# Side-chain swaps in a nanobody against a NifU domain protein

The target is a nitrogen-fixing NifU domain protein from Pseudomonadota, possibly one domain of it: MPGCELRADMFNEIIVKNFSDPAFASELDEATASIEIGNPVCGDRIRVQLDVTDGLIKRARYQAWGCATSLATGNVFCACIDGKPLSVVLDTSNDDIETMLGELEPSQHHCLEMLRALFQWLKQIHAPAK

The starting binder is a 126-residue nanobody (VHH): QVQLVESGGGLVQAGGSLRLSCAVSGRIFEVYEMGWFRQAPGKEREFVAGIYWFLPSTYVADSAKGRFTISRDNAKNSVYLQMDSLKPEDTALYYCAASTFVWLGSPFLEEDAYYWGQGTQVTVSS

Structure prediction before any mutation:
Amino acid sequence: MPGCELRADMFNEIIVKNFSDPAFASELDEATASIEIGNPVCGDRIRVQLDVTDGLIKRARYQAWGCATSLATGNVFCACIDGKPLSVVLDTSNDDIETMLGELEPSQHHCLEMLRALFQWLKQIHAPAK
Amino acid sequence: QVQLVESGGGLVQAGGSLRLSCAVSGRIFEVYEMGWFRQAPGKEREFVAGIYWFLPSTYVADSAKGRFTISRDNAKNSVYLQMDSLKPEDTALYYCAASTFVWLGSPFLEEDAYYWGQGTQVTVSS
Repeated sequence: MPGCELRADMFNEIIVKNFSDPAFASELDEATASIEIGNPVCGDRIRVQLDVTDGLIKRARYQAWGCATSLATGNVFCACIDGKPLSVVLDTSNDDIETMLGELEPSQHHCLEMLRALFQWLKQIHAPAK
Repeated sequence: QVQLVESGGGLVQAGGSLRLSCAVSGRIFEVYEMGWFRQAPGKEREFVAGIYWFLPSTYVADSAKGRFTISRDNAKNSVYLQMDSLKPEDTALYYCAASTFVWLGSPFLEEDAYYWGQGTQVTVSS
């Protein structure tokens, strides 16, 4: 009788694809940059590790603890930036970021906030200076 | 290893102002969130204000809203707490704290603070 226990209208196709087959979900042995961010209300966390050499993101990997949307968010982020020049990914517009996770329910908007923070973090890496 | 050194504490009369500074040194690229906590005699240490190094948001505890402002100067690797309209109830040892973990949408928890300064005393006389 459970039929549709998984509510398809709560998880869009981008989220489902990225949490079901998260190609970038692993640890990175020799990361040159790393961040862990979380949402204190739900306790969801995403840790991203990068291997950045000569302005190139050679590899991006992540770990996530939390809901399916959080697992998908890390994978979407890493898929966007893996193998690309840092300068190219820094040109990602706010409008592009807003759509990367598809149409989200209000309860999922914390993942968009985590995604925005990850892109802001990249700006800090690009200009390490010290 | 990150080192935090507070300064700017002292004795001030009620209604006065002080500016606390926290100088950050060492592996500063590992620190993403900074904050001020305070502990009055006989009380638990409490959050006062918090700021991110790379996000625009700041947080101020309800007891200090409208009177305290947290700010940063990334070029000087420093965080500041401007304290105005000081009250005797603000008398406490003020600590600078830093986290290697980022809590979005709220201040980081005391238990997640990874680095602490020695504290600077603020005494507000009536």

The site combines a stretch of strands and loops, target Ala31 to Arg45, with a helical face running from Glu113 to Gln124. The binder's CDR1 and CDR3 loops lie along the strand at target Ser34 to Gly38, while CDR2 meets the helix. Numbering is sequential along each chain, rather than by an antibody scheme.

All structures and binding effects here come from computation, not experiment. Each design is built on and compared with the reference, the best design so far.

## W53L/F108L

The prediction for W53L/F108L is improved binding. In CDR2, Trp53 has no steady target contact, and Leu53 only grazes target Gln124. CDR3 position 108 makes no steady contact with either side chain, and binder Val102 loses its packing on target Ile37. These contacts do not explain the gain. Both swaps enter the reference.

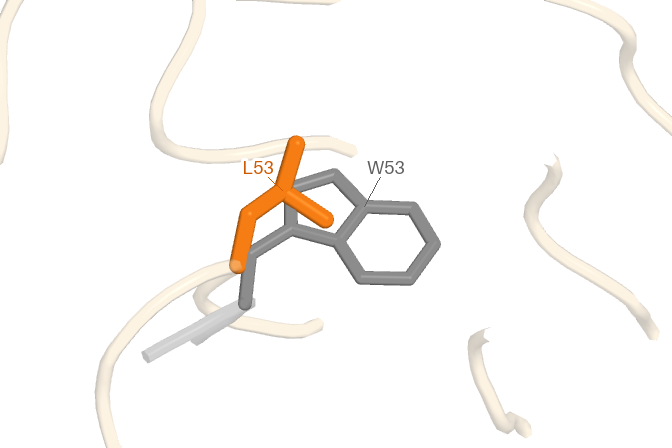
W53L, with the old side chain gray and the new one orange; target residues, blue in these close-ups, are too distant to appear. The close-ups each come from a single predicted structure, whose polar contacts are dashed; some don't hold up in repeat predictions, and the text doesn't count them.

## F54H/W103T

With F54H/W103T, the reference is expected to remain by far the better binder. Binder Phe54 normally packs against target Ile35, Ala117, Gln120, Trp121 and Gln124, while Trp103 covers target Gly38 to Pro40, Gly43 and Arg45. The variant has no reliable pose. Smaller, more polar side chains probably cover these surfaces poorly, although neither swap is isolated.

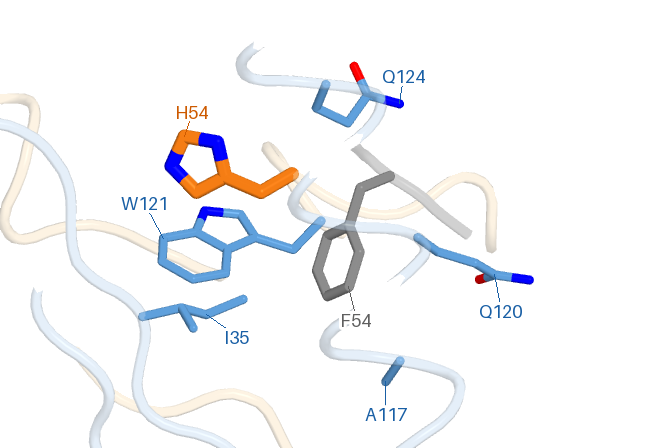
F54H beside target Ile35, Ala117, Gln120, Trp121 and Gln124.

## F54V/L55F

F54V/L55F sends predicted binding far below the reference. Valine removes the ring that bridges the target's strand and helix, and phenylalanine adds bulk where binder Leu55 rests on target Gln120. No trustworthy pose emerges to show whether the added ring can stand in for the lost one.

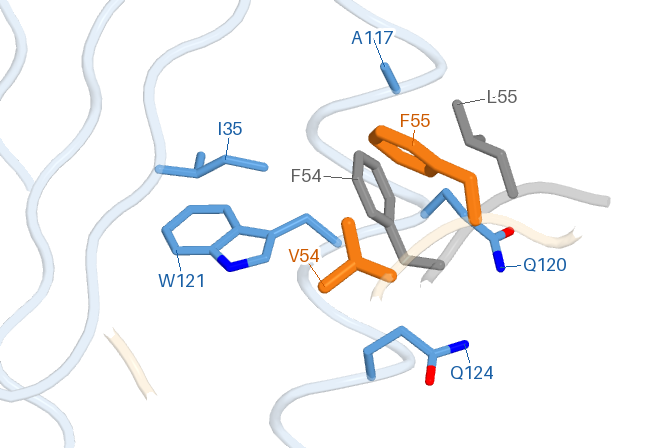
F54V/L55F with target Ile35, Ala117, Gln120, Trp121 and Gln124.

## Y32N

Computed binding after Y32N is better than that of the reference. In CDR1, Tyr32 hydrogen-bonds to target Trp121 and the Ser34 backbone, and packs on Ser34, Ile35 and Trp121. Asn32 keeps the hydrogen bonds and the Ile35 contact but gives up the other packing. A compact amide apparently meets the polar needs here without a bulky ring. The swap is carried forward.

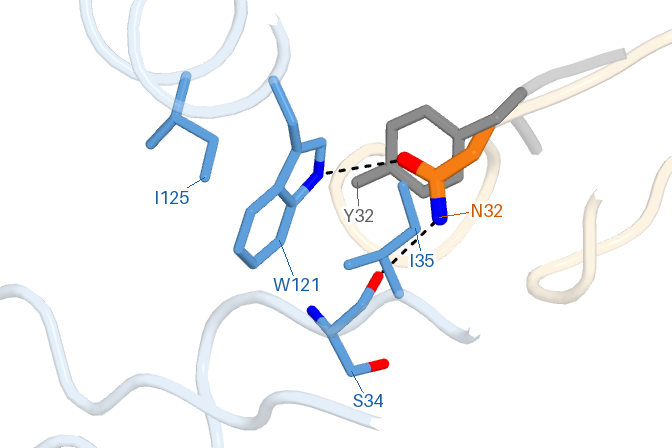
Y32N near target Ser34, Ile35, Trp121 and Ile125.

## L53V

The L53V variant is predicted to engage the target less strongly than the reference. Valine, like leucine, only brushes target Gln124, and binder Phe29 gains packing on target Thr32. The contacts leave the decline unexplained, and Leu53 stays.

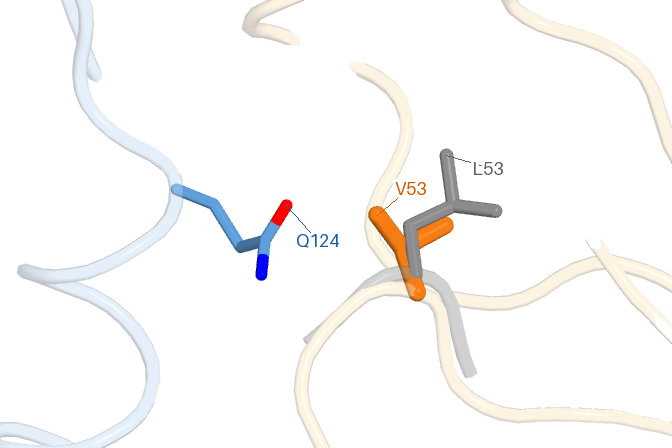
L53V next to target Gln124.

## E30D/N32Y

The model gives greatly impaired binding for E30D/N32Y. Shortening binder Glu30 to aspartate removes a faint contact with target Ser34. Tyr32 again packs on target Trp121, and binder Leu55 reaches target Ala117, yet the extra packing brings no net benefit. This agrees with the preference for Asn32, though Asp30 may share in the loss.

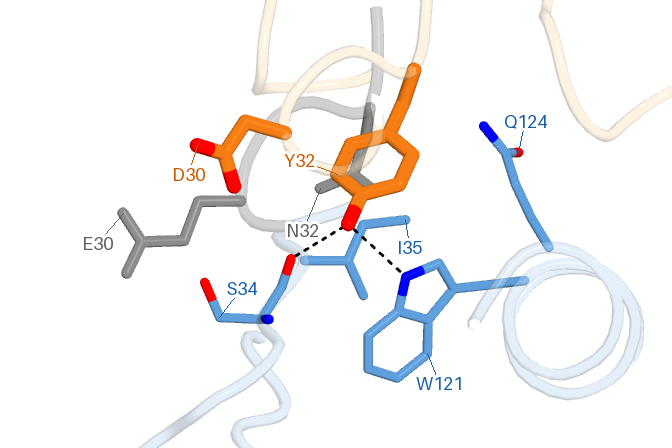
E30D/N32Y with target Ser34, Ile35, Trp121 and Gln124.

## N32Y/L53W

If N32Y/L53W is made, the reference should bind far better than the variant. Both starting aromatics return: Tyr32 lies against target Trp121, while Trp53 just skims Gln124. Binder Trp103 gains packing on target Arg45, but binder Phe29 leaves target Ala33, and binder Asn74 loses a hydrogen bond to target Gln124. The larger rings may shift how the nanobody sits.

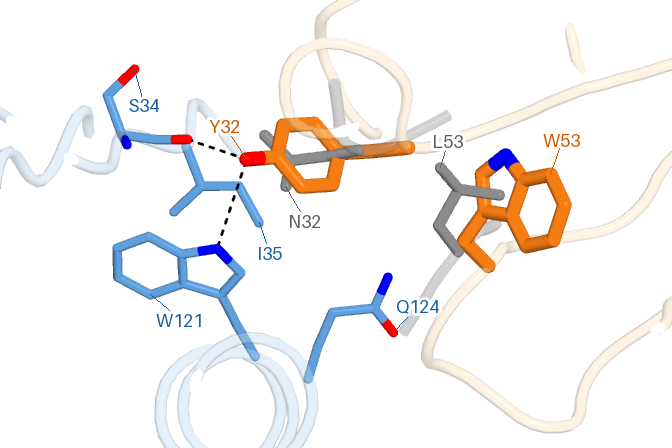
N32Y/L53W with target Ser34, Ile35, Trp121 and Gln124.

## L104F

L104F takes modelled binding sharply down from the reference. In CDR3, Leu104 packs among target Ile37, Met114 and Ala117, and its backbone hydrogen-bonds to that of Gly38. Phenylalanine yields no dependable pose. Since both side chains are hydrophobic, this single swap suggests that size and shape matter here.

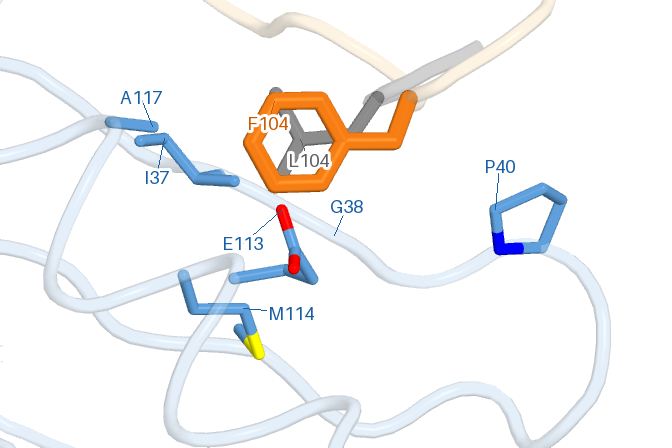
L104F amid target Ile37, Gly38, Pro40, Glu113, Met114 and Ala117.

## F29Y/V102Y

Predicted binding after F29Y/V102Y is much worse than that of the reference. Binder Phe29 packs on target Ala33 and Ile125 and pairs its backbone with Ser34. Binder Val102 pairs likewise with target Glu36 and Gly38. The variant cannot be placed with confidence. A hydroxyl at 29 may suit its nonpolar neighbors poorly, or a ring at 102 may disturb the backbone pairing.

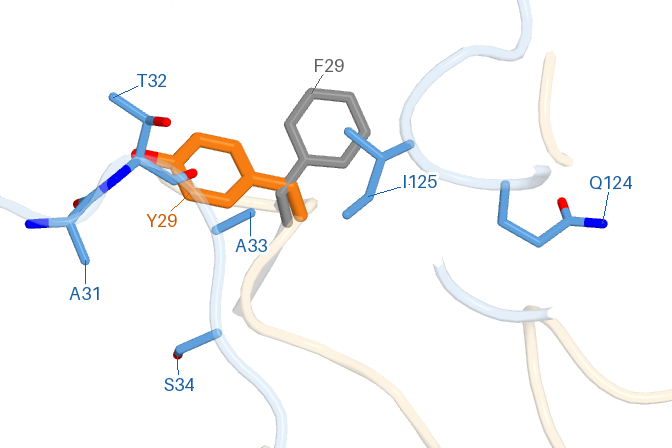
F29Y, laid onto the earlier design's pose, near target Ala33, Ser34 and Ile125.

## R27H/L104F

The R27H/L104F variant is expected to engage the target far less strongly than the reference. His27 loses the hydrogen bond that binder Arg27 makes to the target's Ala31 backbone. Phe104 keeps its backbone bond to target Gly38, but rests on Glu113 instead of Ile37, Met114 and Ala117. The ring seems not to fit leucine's niche, consistent with L104F alone.

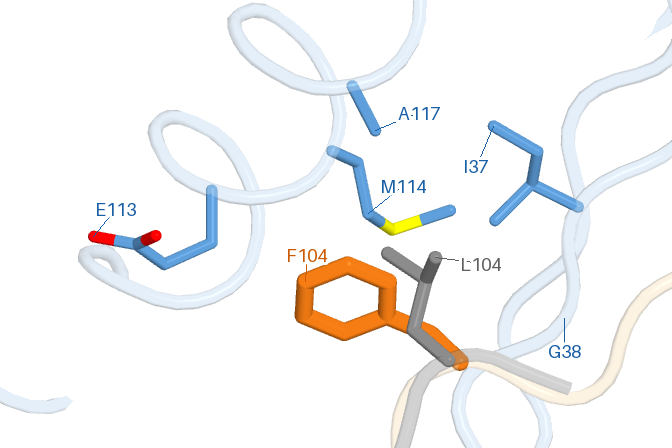
L104F with target Ile37, Gly38, Glu113, Met114 and Ala117.

## F54V/L104R

For F54V/L104R, the prediction is severely impaired binding. The swaps shrink the binder's ring against target Ile35 and Trp121, and put a long, charged side chain where leucine meets target Ile37, Met114 and Ala117. Either could be costly, and without a credible pose their effects cannot be separated.

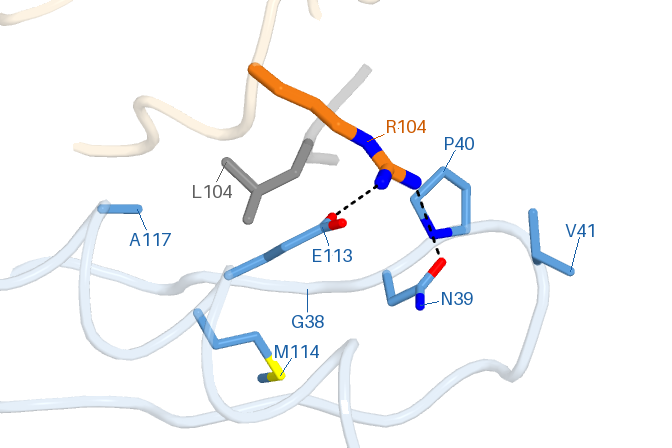
L104R near target Gly38, Pro40, Glu113, Met114 and Ala117.

## F101W/W103N

Given F101W/W103N, the reference is predicted to stay well ahead by a large margin. Trp101 packs on the same target residues as Phe101: Glu36, Gly38 and Arg45. Asn103 only grazes target Gly38 and Pro40, where tryptophan also covers Asn39 and Gly43. That lost coverage is the likelier cause, and new packing by binder Phe29 on target Thr32 and binder Val102 on target Ile35 does not compensate.

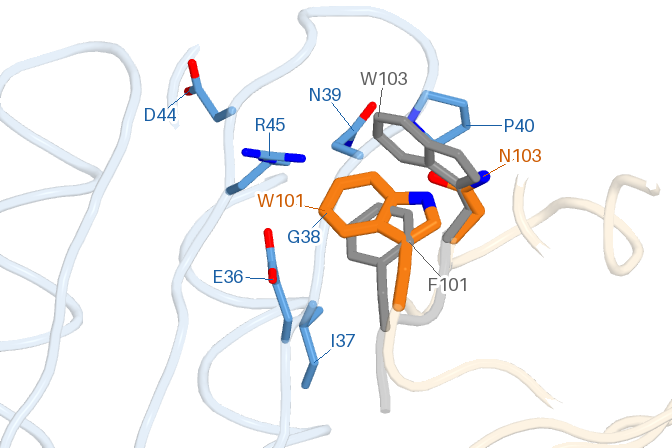
F101W/W103N along target Glu36 to Pro40, Asp44 and Arg45.

## Y52I/T100S

Y52I/T100S moves computed binding up from the reference. Neither side chain at CDR2 position 52 touches the target steadily. In CDR3, Ser100 keeps threonine's backbone pairing with target Glu36 and trades packing on Ile35 for a hydrogen bond to the Ser34 backbone. That bond may outweigh the loss of another, between binder Asn74 and target Gln124, but Ile52 could also help indirectly. Both swaps join the reference.

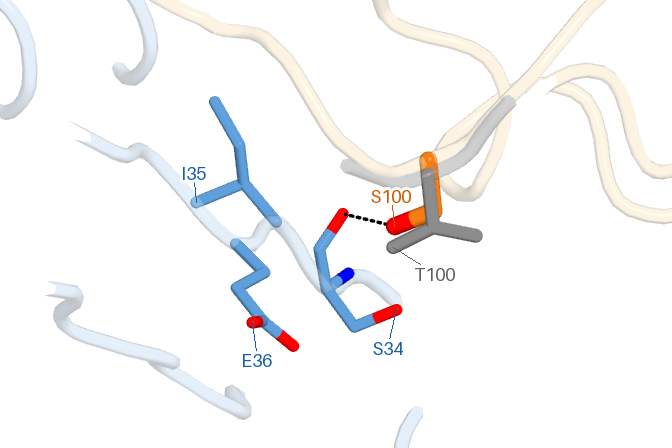
T100S beside target Ser34, Ile35 and Glu36.

## F54V

Modelled binding after F54V is far worse than that of the reference. Valine still touches target Ile35 and Trp121 but no longer reaches Ala117, Gln120 or Gln124. Binder Leu55 also leaves target Gln120, and binder Phe29 loses its backbone bond to target Ser34 while gaining contact with Thr32. With the swap isolated, the ring appears to support contacts well beyond its own.

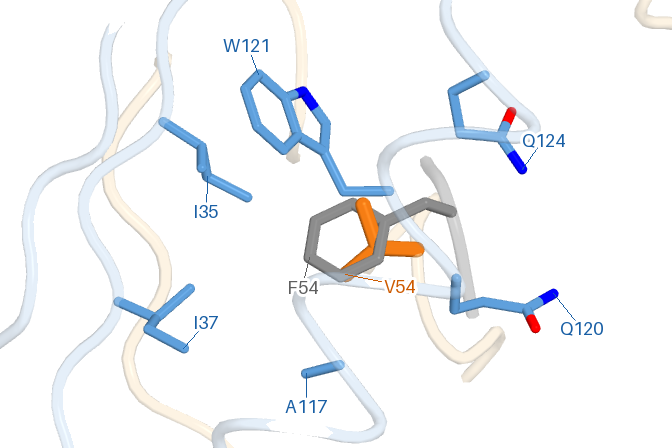
F54V with target Ile35, Ile37, Ala117, Gln120, Trp121 and Gln124.

## S100N/F101R

The S100N/F101R variant is predicted to engage the target more strongly than the reference. Asn100 retains serine's bonds, adds hydrogen bonds to the target's Ser34 side chain and Glu36 backbone, and packs on Ile35. Arg101 gives up packing on target Gly38 and Arg45 but forms a salt bridge with Glu36. Binder Leu104 also gains contact with target Ile37 and Glu113. Together these gains plausibly outweigh repulsion between Arg101 and nearby target Arg45. Both swaps are kept.

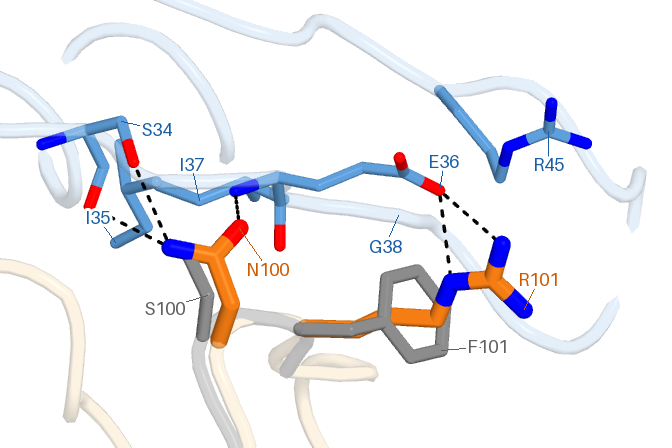
S100N/F101R along target Ser34 to Gly38 and Arg45.

## What this target wants from a binder

The best design carries Y32N/Y52I/W53L/T100N/F101R/F108L and is predicted to bind far better than the start, with a confidently modelled interface.

Final sequence: QVQLVESGGGLVQAGGSLRLSCAVSGRIFEVNEMGWFRQAPGKEREFVAGIILFLPSTYVADSAKGRFTISRDNAKNSVYLQMDSLKPEDTALYYCAASNRVWLGSPLLEEDAYYWGQGTQVTVSS

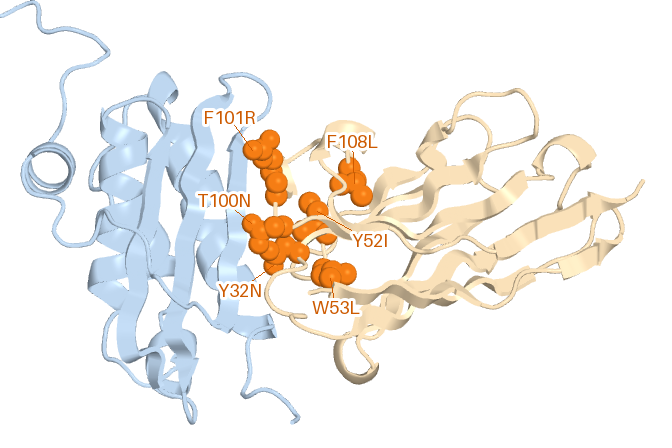
The final complex, with the target pale blue, the binder pale orange and side chains that differ from the start as orange spheres.

The predictions favor a binder that combines polar contacts along the target's strand with closely fitted hydrophobic side chains. The backbones of binder residues 29, 100, 102 and 104 pair with target Ser34, Glu36 and Gly38. Beside them, asparagine suits binder position 32, while Asn100 and Arg101 are favored as a pair, supplying hydrogen bonds and a salt bridge.

The packing rests on binder Phe54 between strand and helix, and on Leu104 among target Ile37, Met114 and Ala117. Binder Trp103 over target Pro40 and Phe29 against target Ile125 also look worth keeping, although they are changed only alongside other swaps. Leucine is preferred at binder position 53, for reasons the contacts do not reveal.

The clearest things to avoid are valine at 54, phenylalanine at 104 and tyrosine at 32. Small polar residues at 103 are also suspect. In these predictions, a bulkier side chain can add contacts and still fit the site less well.